User: The target is a lipoyl-binding domain-containing protein from Carnobacteriaceae, possibly just one domain of it: MTIRYSDNGLWVQKAGNEYTLGLSIKGQDDLGEVMFVDLTDTAATIEKNETLIGVEAAKAVTELTAPFAGKLVRKNEGLSENPEALNSTNYSENWIAVLSNVDETEFNALSEKEPQIG

The starting design is a 72-residue minibinder: SEEEEVEELARRFLEAARRGEIPDLVVVRVMRQLRRLERLRAAGEDEAEYYRELRNFKARLEFYLREAEAAQ

The predicted pose of the binder on its target:
């Protein structure tokens, strides 16, 4: 089981053929406290750079985008009711989406080291 | 009623948006949320989901109205 990090502040965990994406500590630092999210309906197929979730946080109003294409397996639907889960450092709480049919080369290109804060 | 309060907040929000006092991305998201609320009400299938969404919408409107007023 391997975890890597995107430049836009996501952690990515590979488990078999499934890739779970969530908000990394670097992403949390960049955004500040998340107050509102927009977890829009997405197509069954997600393109690279397609919006996964909209975020309204203390430091930014932005969108978090997919670092690679894949098939949407499931979303963390609870984020709509409980956006503060994205402020948790527990990966079981701050996850956003699970993708399959991911090009492993794209995953392997991501950083193995969580980016430094500051 | 809470729905009447939300309608008043929405009117004030739209006025602030027209004055350029709300980030454009927030306006887009708020309008999408309003359309979702309208669909939930029309469907009438999950009253709990409707009121959860309504409370979230109200809080969002209040937050951005306070932010806009503070910047005056």

How does it sit?

Expert: All structures and binding outcomes here are computed, and none is measured. The binder lays its second and third helices across the target's strands. From helix 2, L25 and V26 meet target V61, R29 pairs with target E56, and R32 with target D38. From helix 3, R60, F63 and Y64 surround target F36, with R60 and Y64 also reaching E56. Binder R52 forms a salt bridge with E81 on a target helix.

User: Take E4A+R29F+N56I+F63Y. E4 is off the interface. R29 lies against target D38 and G54, pairs with E56 and hydrogen-bonds to the V55 and T62 backbone. N56 grazes target F36 and S80, while F63 rests on M35 and F36. Does predicted binding drop?

Expert: No, it climbs, making this the running best. F29 covers target D38, G54, E56 and E63, I56 reaches S80 and E81, and Y63 keeps its predecessor's partners. Binder R60 gains a hydrogen bond to the target's V37 backbone. Added nonpolar contact may outweigh R29's lost polar bonds, though no single swap can be credited.

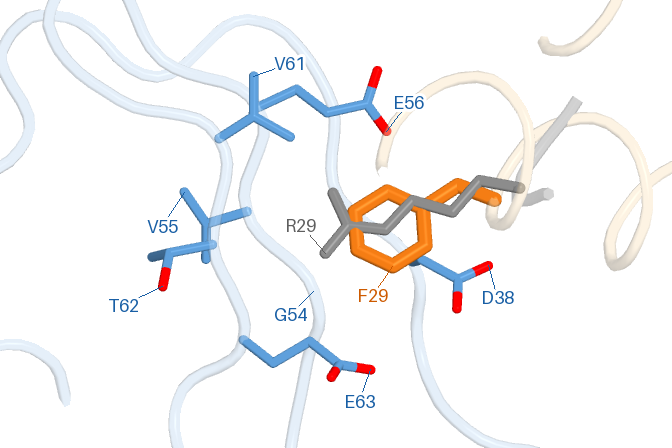
R29F near target D38, G54, E56 and E63, with the old side chain gray, the new one orange and target residues blue. Dashes in these pictures mark polar contacts in a single prediction; the text counts only contacts that most of the models share.

User: In A4D+E8R+I56A+Y63H, A4 and E8 lie away from the target, I56 touches its S80 and E81, and Y63 its M35 and F36. Does this reduce predicted affinity?

Expert: Yes, it reduces it. A56 only brushes S80, and H63 offers M35 and F36 a smaller, more polar ring. Either could weaken the packing.

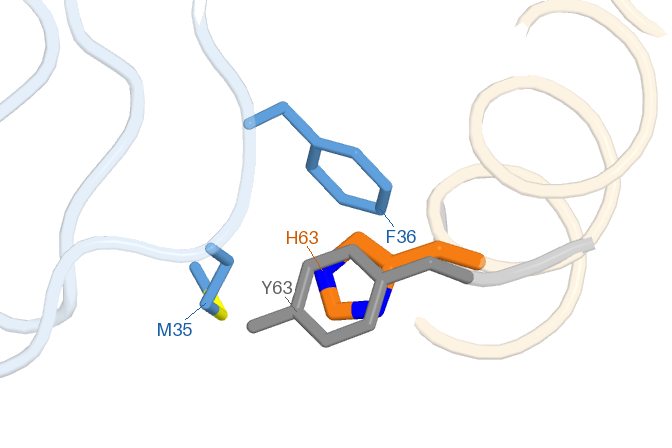
Y63H beside target M35 and F36.

User: A10V+F29R+I56N+Y63F changes the noncontacting A10 and restores three original residues. F29 covers the target around G54, I56 meets S80 and E81, and Y63 meets M35 and F36. How does it stack up against the running best?

Expert: Behind it, in the predictions. R29 recovers its polar bonds, but N56 hardly reaches the target and binder R60 loses its backbone bond. This suggests the earlier gain lies among positions 29, 56 and 63, although A10V clouds the comparison.

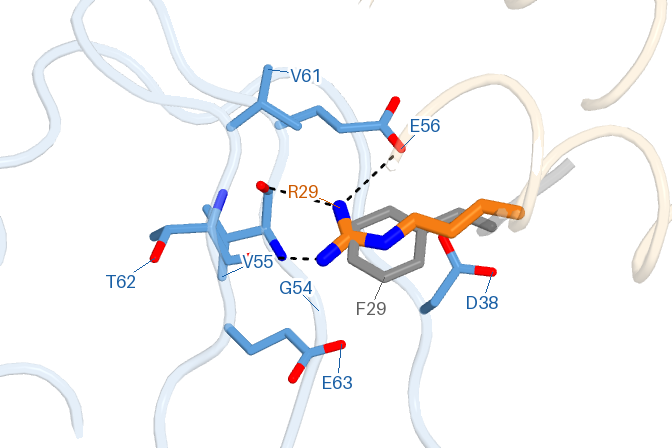
F29R near target D38, V55, E56 and T62.

User: V26A shortens a helix 2 side chain resting on target V61. Does predicted affinity fall or rise?

Expert: It rises sharply, and this becomes the running best. A26 scarcely touches V61, yet binder P23 now meets V61, R32 lies against target D38, and A59 reaches target F36. Binder I56 lets go of S80, and Y64 of F36. The valine probably acts as a spacer, so trimming it lets the helices settle more snugly.

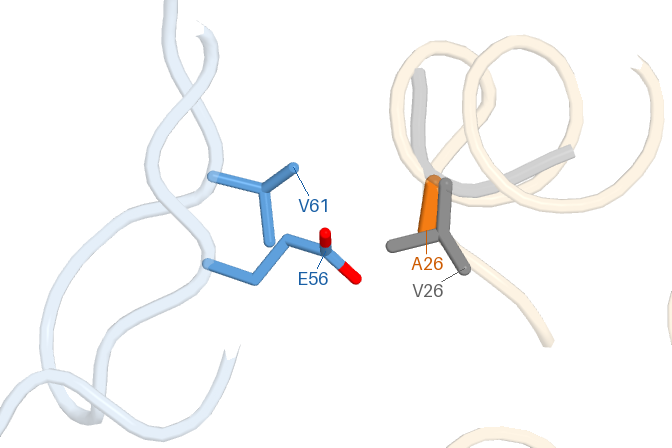
V26A with target E56 and V61.

User: In L25D+R52M, L25 lies across target V61, T62 and E63, and R52 meets target E81. True or false: the variant is predicted to bind less well than the running best.

Expert: True, far less well, and the predictions find no reliable placement for it. Aspartate would replace a greasy contact with negative charge near E63, while methionine removes the positive charge facing E81. Both plausibly suit this acidic surface poorly.

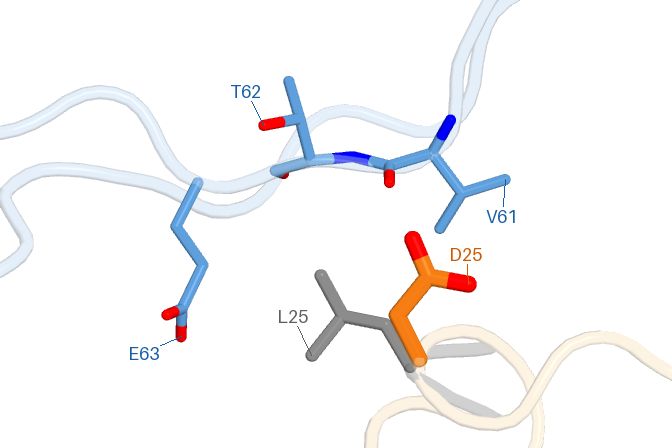
L25D near target V61, T62 and E63, with the variant laid onto the earlier design's pose.

User: I56Q+Y63V changes helix 3, where I56 touches target E81 and Y63 rests on target M35 and F36. Is modelled binding better or worse?

Expert: Much worse, with no dependable binding arrangement. Valine lacks the ring's reach and glutamine is more polar than isoleucine, so both patches may lose nonpolar cover.

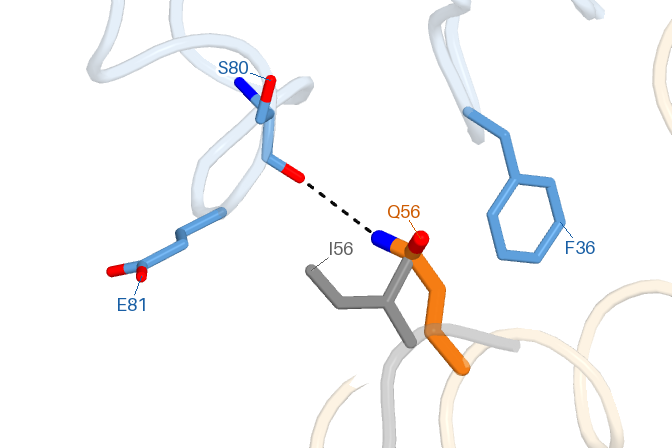
I56Q near target F36, S80 and E81.

User: Judge I56T+A59M, with I56 starting against target E81 and A59 against target F36. Does predicted binding drop?

Expert: Yes, steeply. T56 and M59 keep the same partners, so the contacts alone don't explain it. Methionine may crowd a gap sized for alanine, or threonine may give poorer packing.

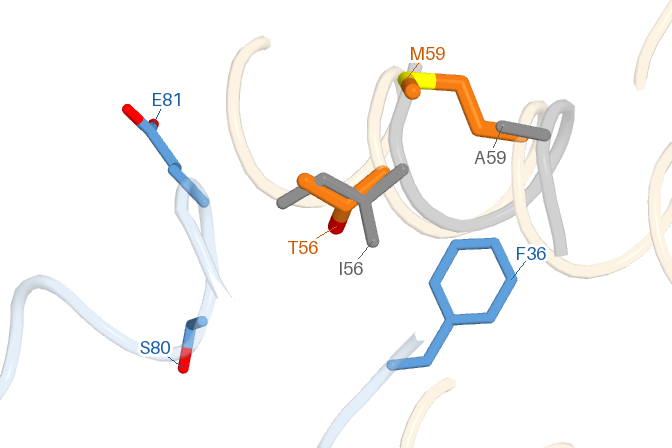
I56T+A59M with target F36, S80 and E81.

User: F29Y+Y63F adds a hydroxyl to one ring and removes it from another. F29 covers target D38, G54, E56, V61 and E63, and Y63 covers M35 and F36. Does that reduce expected affinity?

Expert: Yes, greatly. Y29 hydrogen-bonds to E63 instead of lying against it, while F63 keeps the same neighbours. Burying a hydroxyl at 29 may cost more than the new bond repays, but the change at 63 could also be responsible.

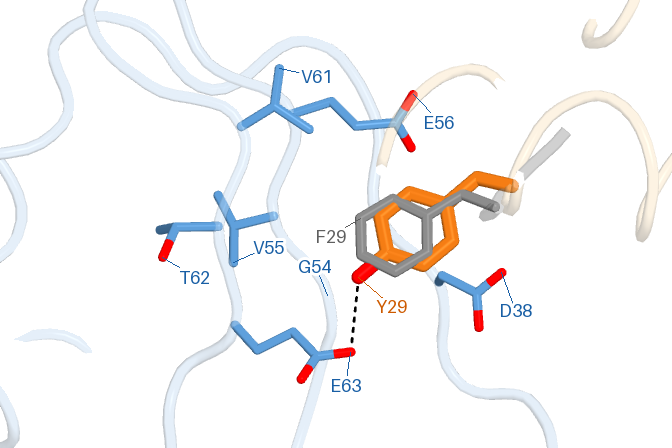
F29Y near target D38, G54, E56, V61 and E63.

User: R35A removes a helix 2 arginine with no lasting target contact. How does it compare with the running best?

Expert: Predicted binding is roughly level, and the swap is not kept. A35 makes no contact either, so this charge seems dispensable.

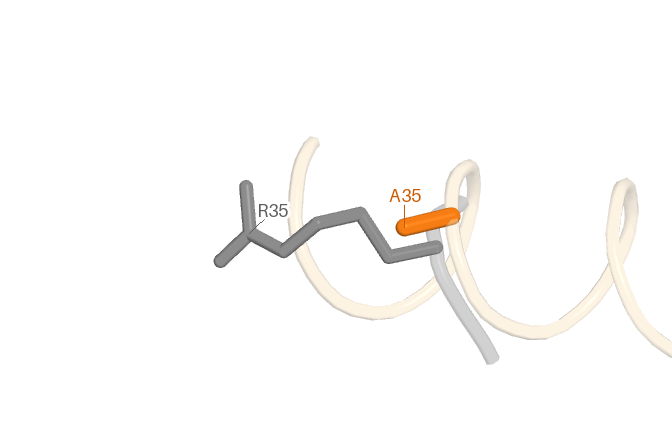
R35A, with no target residue close enough to draw.

User: R60E reverses a charge. R60 rests on target F36, hydrogen-bonds to the V37 backbone and forms a salt bridge with E56. Does the variant lose or gain affinity?

Expert: It is predicted to lose affinity. E60 still touches F36, but both polar links vanish and its negative charge sits close to target E56. Lost bonds and repulsion are the likely causes.

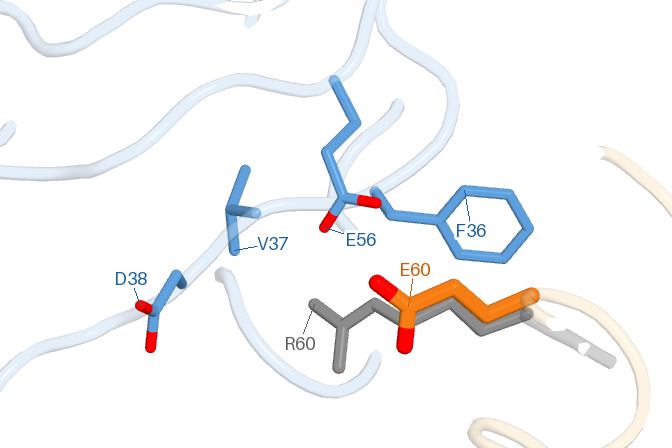
R60E with target F36, V37, D38 and E56.

User: In Y63L+Y64F, Y63 contacts target M35 and F36, while Y64 leans on target E56 and hydrogen-bonds to it. True or false: modelled binding no longer matches the running best.

Expert: True, it is far weaker, and no trustworthy pose emerges. Leucine gives up the flat ring at 63, and phenylalanine cannot supply the hydrogen bond at 64. Either loss could matter.

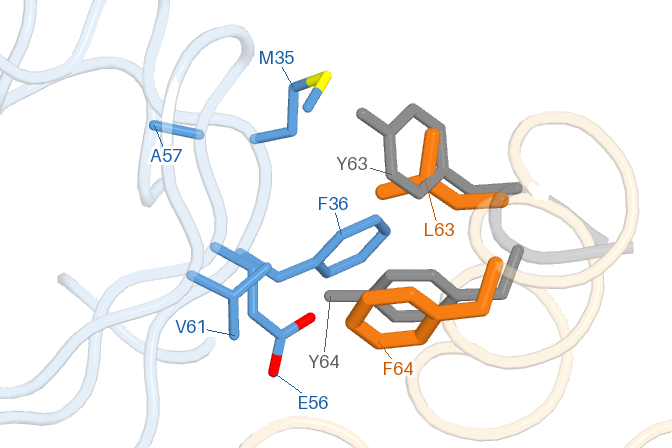
Y63L+Y64F near target M35, F36 and E56.

User: V30A+Y64N replaces V30, which has no steady target contact, and Y64, with its packing and hydrogen bond to target E56. Is predicted binding better or worse?

Expert: Better, so both swaps enter the running best. N64 keeps the hydrogen bond without leaning on E56, suggesting that a donor matters more here than a ring. A30 stays off the target but could change how the helices settle, so the credit cannot be divided.

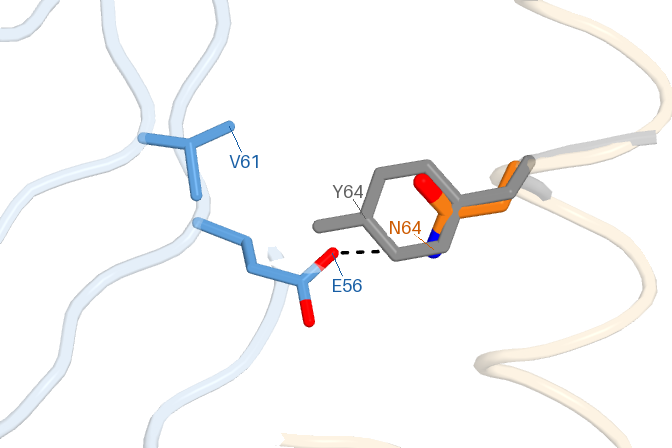
Y64N with target E56 and V61.

User: Judge A59G+Y63V. A59 touches target F36, and Y63 touches both M35 and F36. Does computed binding drop?

Expert: Yes, heavily. G59 only skims F36, and V63 meets both partners with a much smaller side chain. F36 probably loses cover, and glycine may also loosen helix 3.

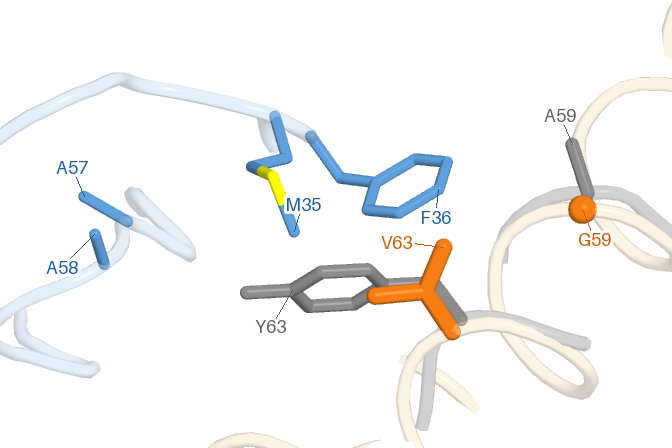
A59G+Y63V near target M35, F36, A57 and A58.

User: In R52Q+R60K, R52 forms a salt bridge with target E81, and R60 engages target F36, E56 and the V37 backbone. Does this reduce predicted affinity?

Expert: Yes, it reduces it. Q52 trades the salt bridge for a hydrogen bond. K60 still touches F36 and pairs with E56, but misses the backbone. Arginine's branched tip may serve both partners at 60 as lysine cannot, though the lost charge at 52 could contribute.

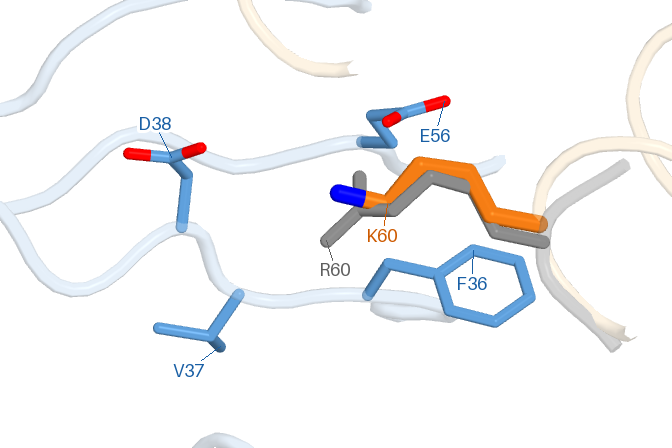
R60K with target F36, V37, D38 and E56.

User: L14V shortens a helix 1 residue clear of the target. How does it stack up?

Expert: About level in predicted binding, and L14 stays. Valine is also out of contact, and the fold apparently tolerates it.

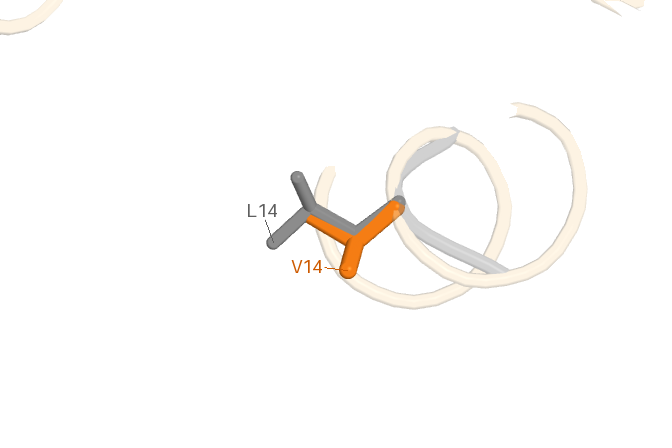
L14V, with no target residue near enough to show.

User: D24E+A43S alters two helix 2 residues, neither in steady contact with the target. Is modelled affinity lost or gained?

Expert: Neither, and the running best stands. E24 and S43 remain outside the interface, where such mild changes probably matter little.

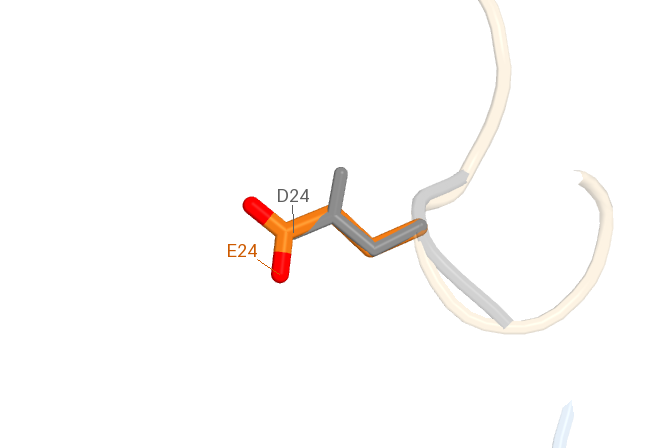
D24E, with no target residue within drawing range.

User: R35A returns, now alongside A30 and N64, with R35 still off the target. True or false: predicted binding falls below the running best.

Expert: False; it is expected to bind about as well. A35 again finds no partner, and the swap is not carried forward.

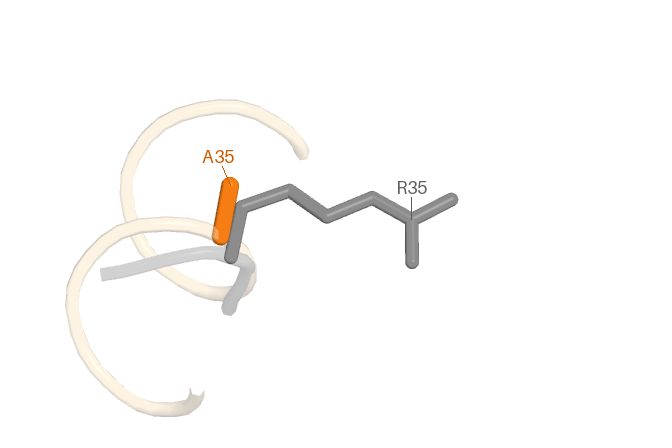
R35A, shown without target residues because none is close.

User: Which design is best overall?

Expert: The one carrying E4A+V26A+R29F+V30A+N56I+F63Y+Y64N: SEEAEVEELARRFLEAARRGEIPDLAVVFAMRQLRRLERLRAAGEDEAEYYRELRIFKARLEYNLREAEAAQ

It is predicted to bind far better than the starting design, with a confidently modelled interface.

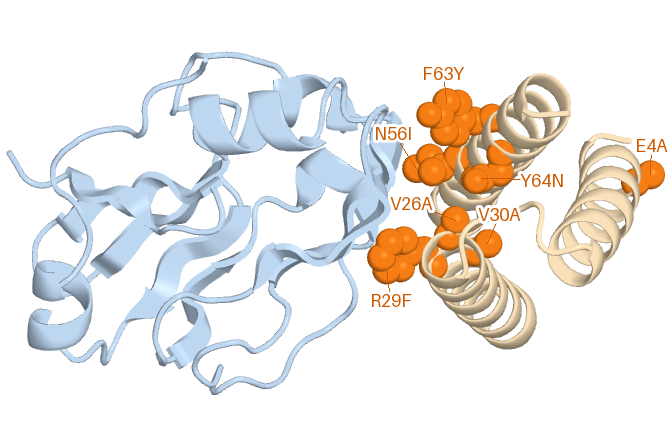
The final complex, with the target pale blue, the binder pale orange and side chains that differ from the start as orange spheres.

User: What does this target want from a binder?

Expert: The predictions favor close nonpolar packing on its strands, with positive charges and hydrogen-bond donors facing its acidic residues.

On binder helix 2, they favor leucine at 25 over target V61, T62 and E63, and phenylalanine at 29 over G54 and its neighbours. A small alanine at 26 appears to let P23 reach V61, while R32 pairs with target D38.

On helix 3, they favor alanine at 59 and tyrosine at 63 against target F36, with the tyrosine also covering M35. Arginine at 60 links target E56 and the V37 backbone, and a donor such as asparagine at 64 also serves E56. R52 and I56 attend to target E81.

The clearest things to avoid are valine's bulk at 26 and negative charge at 60, since each is tested alone. Evidence from combined swaps also warns against an acid at 25, arginine or tyrosine at 29, losing the charge at 52, smaller or polar residues at 56, resizing 59, and replacing the tyrosine at 63. The changes tried at 14, 24, 35 and 43 leave predicted binding about the same.